Designing a minibinder for a DUF6318 domain-containing protein

The target is a DUF6318 domain-containing protein from Micrococcaceae, and the sequence used may be just one domain of it.

Target sequence: MPKMPAKAKKHDLEGAAEFTKYYFELIEYTSVTNESKPISKVSSSDCELCDEAIIEPAKHNKEKGGWNTGGAFDLSISSAQKEGPDEVWVSFTYLQAGGQVYDPDKTVRTTLEETSTPVVGSFFLGWKDGWRVNSVEFPES

Starting minibinder, 64 residues: MRLREILERIYLYFLPKPYFYTYFSEFDEDVIEYLEREYERLGSPRRFVRFLFRFFREWRERNR

Computed backbone of the complex, before any changes:
Amino acid sequence: MPKMPAKAKKHDLEGAAEFTKYYFELIEYTSVTNESKPISKVSSSDCELCDEAIIEPAKHNKEKGGWNTGGAFDLSISSAQKEGPDEVWVSFTYLQAGGQVYDPDKTVRTTLEETSTPVVGSFFLGWKDGWRVNSVEFPES
Amino acid sequence: MRLREILERIYLYFLPKPYFYTYFSEFDEDVIEYLEREYERLGSPRRFVRFLFRFFREWRERNR
Repeated sequence: MPKMPAKAKKHDLEGAAEFTKYYFELIEYTSVTNESKPISKVSSSDCELCDEAIIEPAKHNKEKGGWNTGGAFDLSISSAQKEGPDEVWVSFTYLQAGGQVYDPDKTVRTTLEETSTPVVGSFFLGWKDGWRVNSVEFPES
Repeated sequence: MRLREILERIYLYFLPKPYFYTYFSEFDEDVIEYLEREYERLGSPRRFVRFLFRFFREWRERNR
């Protein structure tokens, strides 16, 4: 399980950027292990993408005994901008490695292609005794 | 468009790729065909992902 680095615990722009890197490590951990409690602790209940694309699928996959391989992120922080005393937008790009998805009840071999073009996105972070992801935004295609 | 191809398109724009397949292994052919038609109707990967979030939530509530 990834441990939060000391820099990510700072209430400043560097801390916000380091927390974003940590959050991506938690996404990878959740994907491989289906253990969603650590990432849930740093995700706002209002973050729909956090819930529907990461946390709930991991819980469902754990109940069914499915598992995944691959999918590591190559993340680059583009900027961090203060929106208020406790709110920061962190913009980033990433590439994601390919991987495979398995179903223990029947073998479903699904090959996920690696990304060849960096994906652009942003986190809206909030601070309340530590950073949390409040929402995730991606541009229109 | 086949559902697996649709999923590849939404993964270019959204995290995290593997988890949607967990649900799809449980769906009947009729549900898969419905989702394929909704993708065509909505006309964009972003709209489809928002639709999928609602669909998965409702499906979990009905199939607990």

The target's site spans helices, strands and loops. It includes a hydrophobic patch around F24, I27, I54 and F138, a neighboring surface formed by Q96, V101 and L112, and a helical face carrying P57, H60 and the acidic E48, E52 and E56. The binder meets it mainly with the loop after helix 1, helix 2 and helix 4.

All structures and outcomes here are computed, and none has been tested by experiment. Each step mutates the best design so far and is compared with it. Every mutation is in the binder.

Step 1. Y23L with F53P is predicted to be harmful. Binder Y23 had rested on the target's P57 and H60, and binder F53 on its E48, L49, E52 and A53. The variant has no reliable binding pose. Leucine offers less surface than tyrosine, and proline both removes a ring and tends to break a helix, so either could be responsible.

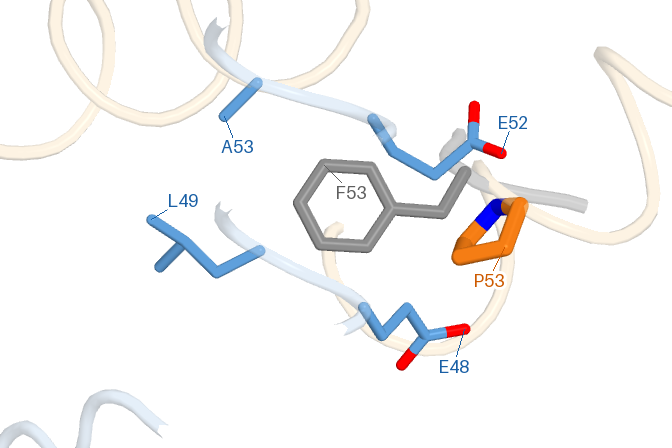
F53P on the earlier design's pose near target E48, L49, E52 and A53, with the old side chain gray, the new one orange and target residues blue. The close-ups each come from a single predicted structure, whose polar contacts are dashed; only those that persist from model to model count as bonds in the text.

Step 2. The combination Y23W, S25Y and R60K is inferior by the score, and cannot be placed with confidence. Besides altering the ring at 23, it adds bulk where binder S25 only grazed target D103. It also shortens binder R60, which formed salt bridges with target E52 and E56. Lysine keeps the charge but has fewer ways to hydrogen-bond than arginine.

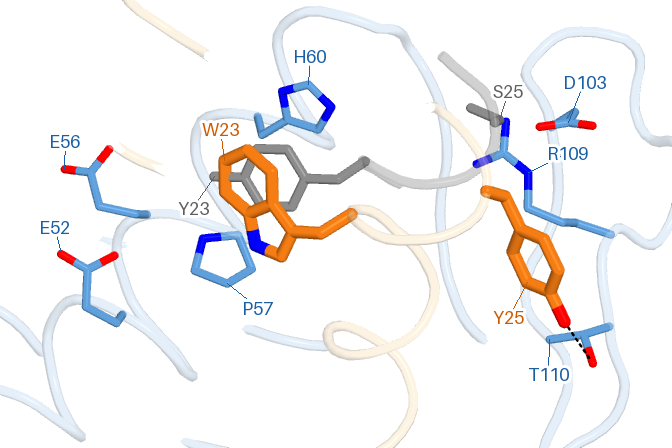
Y23W and S25Y with target E56, P57, H60, D103 and R109.

Step 3. E26D and R57L together are predicted to be harmful. Binder E26 had a hydrogen bond to target H60 and a salt bridge to target K64, while binder R57 paired with target E52. No dependable pose remains. Aspartate may be too short to reach those partners, and leucine cannot form a salt bridge.

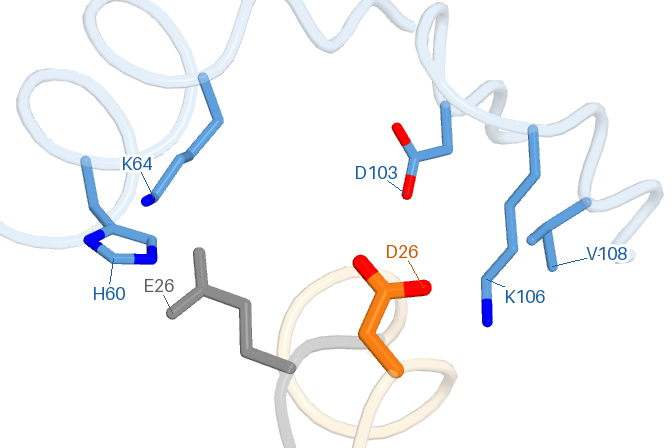
E26D on the earlier design's pose, near target H60 and K64.

Step 4. Y23W with S25E is predicted to be harmless, though no gain. Binder W23 keeps the contacts with target P57 and H60 and adds E56, and binder E25 forms a salt bridge with target R109. Since tryptophan fits here, the trouble in step 2 more likely came from S25Y or R60K. Neither mutation is kept.

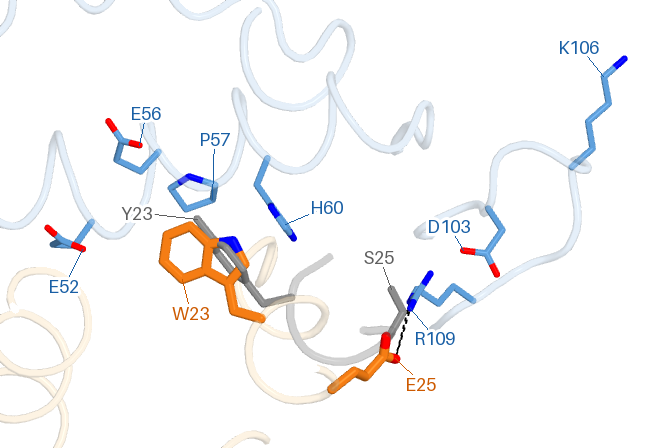
Y23W and S25E with target E56, P57, H60 and R109.

Step 5. By the score, L15F with R57I is inferior. Binder L15 had nestled among the target's F24, I27, F73, Y94 and F138, and the variant's position is uncertain. A rigid ring may crowd that pocket, but isoleucine at 57 also gives up the salt bridge to target E52.

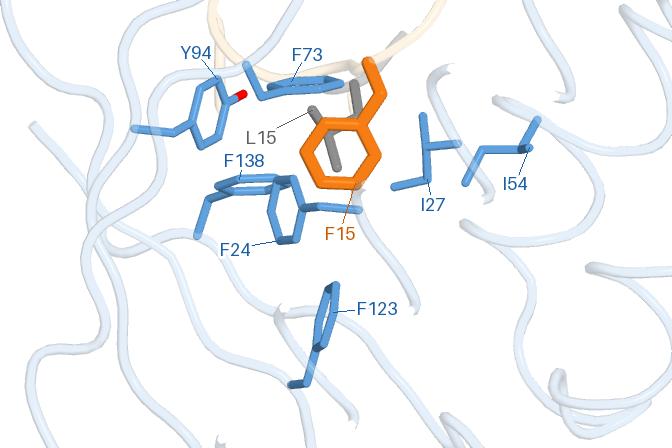
L15F among target F24, I27, F73, Y94 and F138.

Step 6. The pair R4L and L15V is predicted to be harmful and yields no trustworthy pose. Valine is shorter than leucine and may leave the hydrophobic pocket underfilled. Leucine at binder position 4, meanwhile, cannot make arginine's hydrogen bond to target T110.

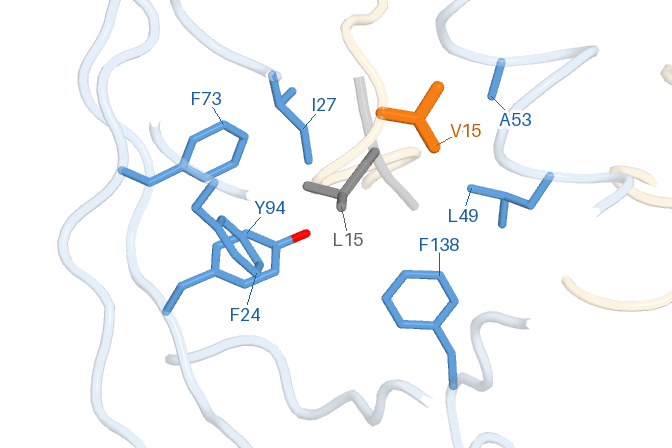
L15V among target F24, I27, F73, Y94 and F138.

Step 7. Y11S, L15M and Y19S give a design that is inferior by the score. Binder Y11 had touched target L112. Binder Y19 had lain against target S31, I54, P57 and A58 and hydrogen-bonded to the backbone of T30 and S31. The model now finds no convincing fit. With two rings removed at once, little can be concluded about methionine at 15.

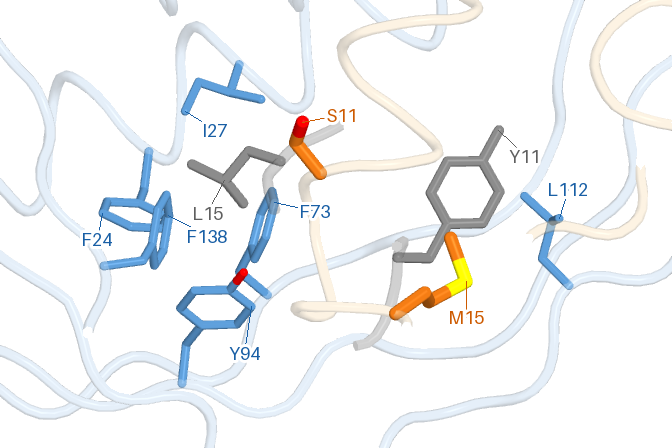
L15M and Y11S on the earlier design's pose, with target F24, I27, Y94, L112 and F138.

Step 8. Changing Y13L and R57V is predicted to be harmful, again without a secure pose. Binder Y13 had only brushed target V119, F138 and S141, so the lost salt bridge from binder R57 to target E52 is the more obvious suspect. A role for Y13 cannot be excluded.

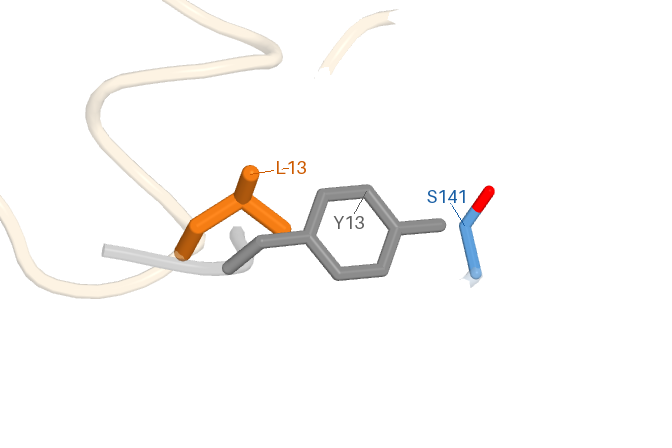
Y13L on the earlier design's pose, near target S141.

Step 9. K17L, P18R and S25G leave the score about level. Binder K17 had lain along target Q96 and L112, whereas L17 makes no lasting contact. Binder R18 gives up proline's contacts with target N68 and V101, but touches Q96 and L112 and hydrogen-bonds to Q96 and the A97 backbone. It may be compensating for the lysine. Binder G25 hardly reaches the target, and none of the three is kept.

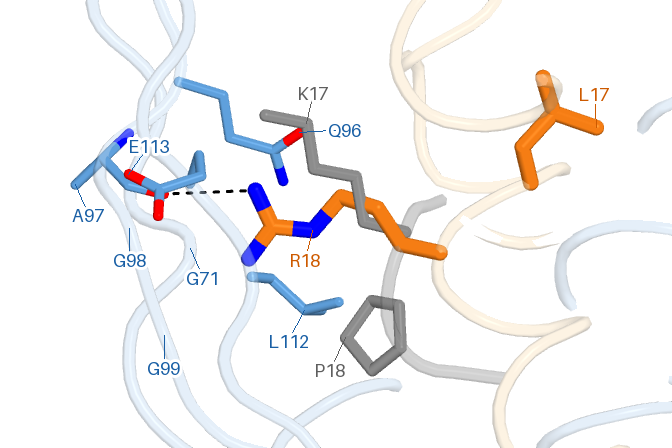
P18R and K17L with target Q96, A97 and L112.

Step 10. Y19F with Y21F is predicted to be harmless, without being helpful. Binder F19 loses the hydrogen bonds to the target backbone but still sits against S31, I54 and P57, now with A53. Binder F21 keeps target L112 and loses V101 and T110. The two hydroxyl groups thus seem dispensable, but the starting design remains the best design so far.

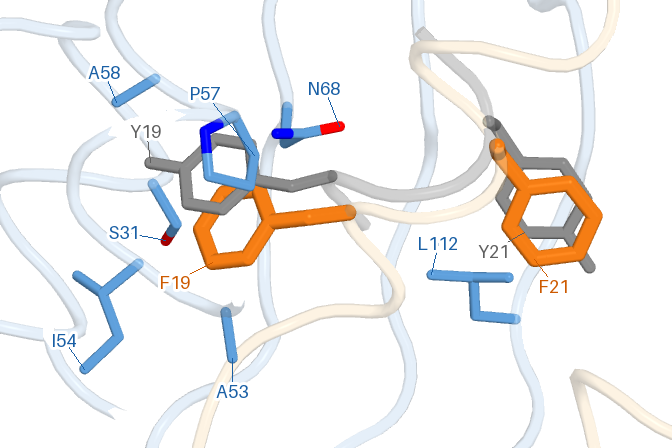
Y19F and Y21F with target S31, A53, I54, P57 and L112.

Step 11. L12S, P16G and P18Y are together predicted to be helpful. Binder P16 had touched target I27, A53 and I54, while G16 makes a backbone hydrogen bond to target Y94. Binder Y18, replacing a proline against target N68, V101 and L112, lies on G71, G99 and L112 and hydrogen-bonds to the backbone of T69 and G71. Target glycines leave the backbone exposed, which suits a flat ring with a polar tip.

Binder S12 now touches target F138, where leucine had only skimmed V119, and the binder K17 backbone bonds to target Q96. Binder L15 trades target F24 and F73 for I54. Removing two prolines may let this stretch settle differently, though no single mutation can be credited. All three are carried forward.

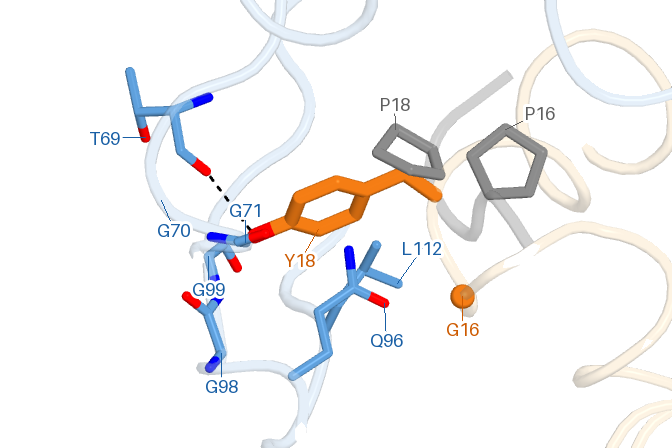
P18Y and P16G with target T69, G71, Q96, G99 and L112.

Step 12. Y19F with F20P is superior by the score, and both are kept. Binder residue 19 retains target A53 and P57 but loses S31 and I54, and residue 20 has no persistent contact before or after. Elsewhere, binder L15 regains target F24 and binder Y21 gains target V101, while a few other contacts lapse. Y19F brought no gain in step 10, in another setting, so proline may help by shaping the start of helix 2. The contacts do not settle this.

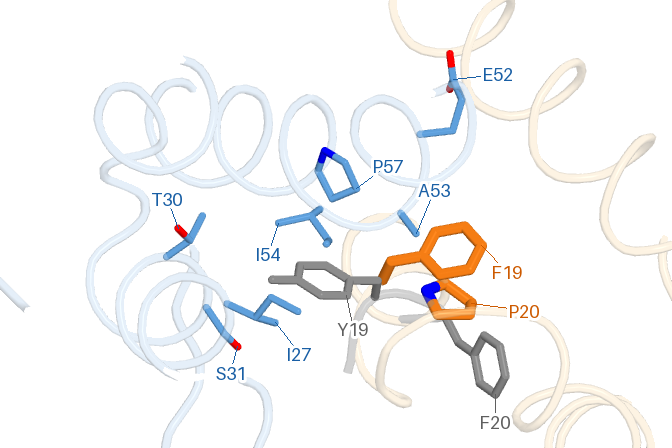
Y19F and F20P with target S31, A53, I54 and P57.

Step 13. R46Y and R57Y are predicted to be very harmful. Binder R46 had a salt bridge to target E140 and a hydrogen bond to the F138 backbone, and binder R57 paired with target E52. The variant has no credible pose, plausibly because neutral tyrosines cannot balance these acidic groups.

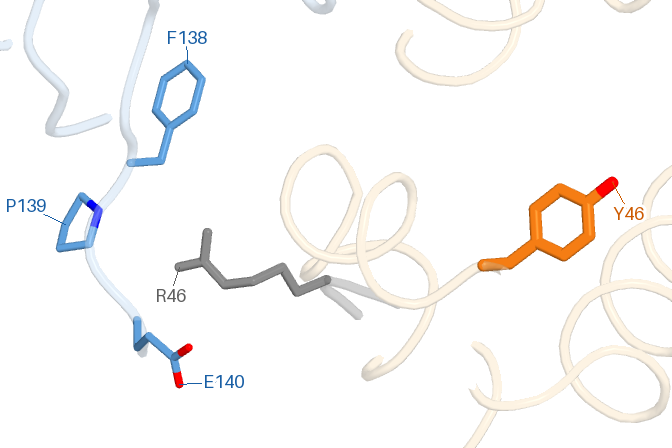
R46Y on the earlier design's pose, near target F138, P139 and E140.

Step 14. R4Q with R57D is far inferior by the score, and its placement is unreliable. Binder R4 by now barely reached target T110 and T111. Aspartate at binder position 57 replaces a salt bridge with a negative charge beside target E48 and E52, making repulsion a likely explanation.

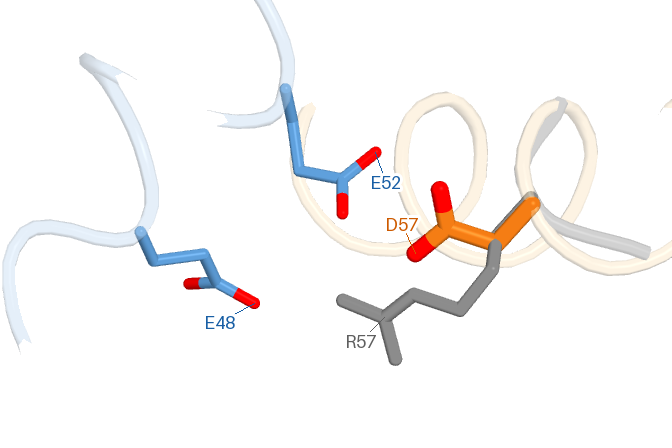
R57D on the earlier design's pose, near target E48 and E52.

Step 15. The set Y13Q, G16V and R60Q is predicted to be strongly harmful, leaving no well-defined complex. Binder Y13 had only light contacts. Valine may disturb the backbone shape that let binder G16 bond to target Y94, and glutamine lacks the charge with which binder R60 held target E52 and E56.

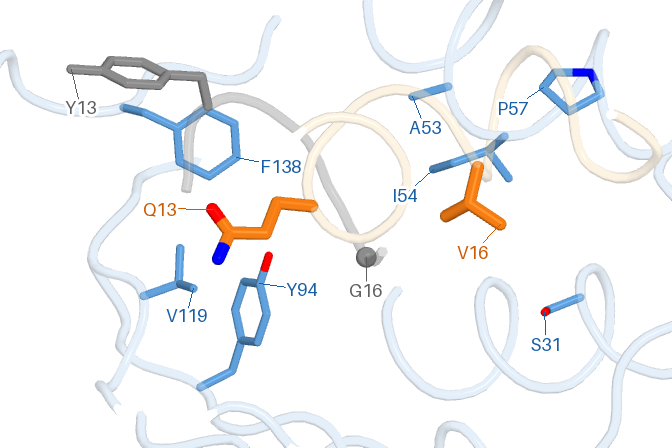
Y13Q and G16V on the earlier design's pose, with target A53, I54, Y94 and F138.

Step 16. With Y11R, K17G and S25D, the design is inferior by the score. Binder Y11 had rested on target T115 and V119 and bonded to the T117 backbone, while R11 touches L112 and bonds to the E113 backbone. Binder D25 swaps a hydrogen bond to target D103 for a salt bridge to R109. Binder G17 loses lysine's hydrogen bonds to target Q96 and E113, and a second consecutive glycine may make the loop too flexible.

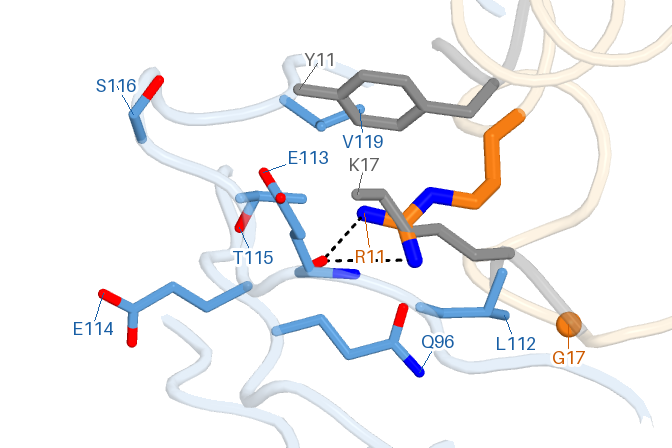
Y11R and K17G with target Q96, L112, E113, T115 and V119.

Step 17. F19Y, R46M and R60H are predicted to do severe harm, and no pose is convincing. Tyrosine at 19 was workable in earlier designs, which points toward the two arginines. Neither methionine nor a mostly neutral histidine is likely to replace their salt bridges to target E140, E52 and E56.

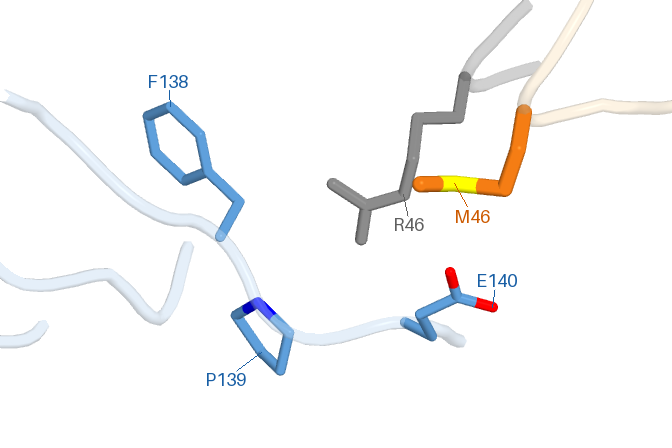
R46M on the earlier design's pose, near target F138, P139 and E140.

Step 18. Y11R with F27L is predicted to be helpful, and both are kept. Binder R11 gives up tyrosine's contacts and only grazes target E113, E114 and T115, while binder residue 27 has no stable contact in either form. Binder K17, however, now lies against target Q96 and L112 and gains a hydrogen bond to the Q96 backbone. The benefit may be indirect, and cannot be assigned to either mutation. It suggests that K17G or S25D, more than Y11R, caused the loss in step 16.

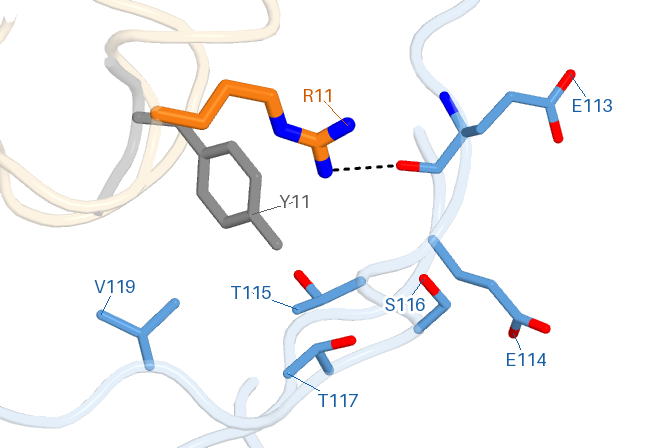
Y11R with target E113, E114, T115 and V119.

The design from step 18 is the best overall. It carries Y11R, L12S, P16G, P18Y, Y19F, F20P and F27L, is far superior to the start by the score, and has a confidently predicted interface.

Final sequence: MRLREILERIRSYFLGKYFPYTYFSELDEDVIEYLEREYERLGSPRRFVRFLFRFFREWRERNR

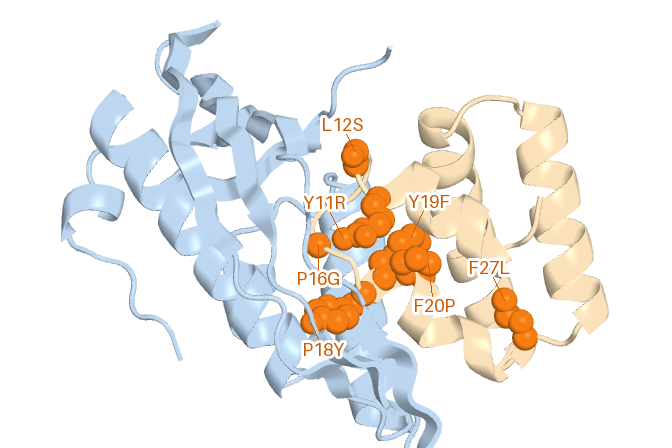
The whole final complex, with the target pale blue, the binder pale orange and side chains that differ from the start as orange spheres.

The predictions favor an interface centered on binder positions 15 to 19. Leucine at 15 fills the target's hydrophobic pocket of F24, I27, L49, I54, F123, V136 and F138. Glycine at 16 and lysine at 17 supply hydrogen bonds to target Y94, Q96, A97 and E113, and tyrosine at 18 reaches the target backbone at T69 and G71. Aromatic side chains at binder positions 19, 21, 23 and 53 cover the surfaces around target A53, P57, H60 and L112, with some freedom in the choice of ring at 19, 21 and 23. Binder E26 adds a hydrogen bond to target H60.

Around this center, the predictions favor arginine at binder position 46, facing target E137 and E140, and at 57 and 60, facing target E48, E52 and E56. They disfavor replacing any of these arginines or L15, putting valine at 16 or glycine at 17, and placing proline within helix 4. Each of those changes came with others, so the case is strongest where the pattern repeats, as it does for L15 and the arginines.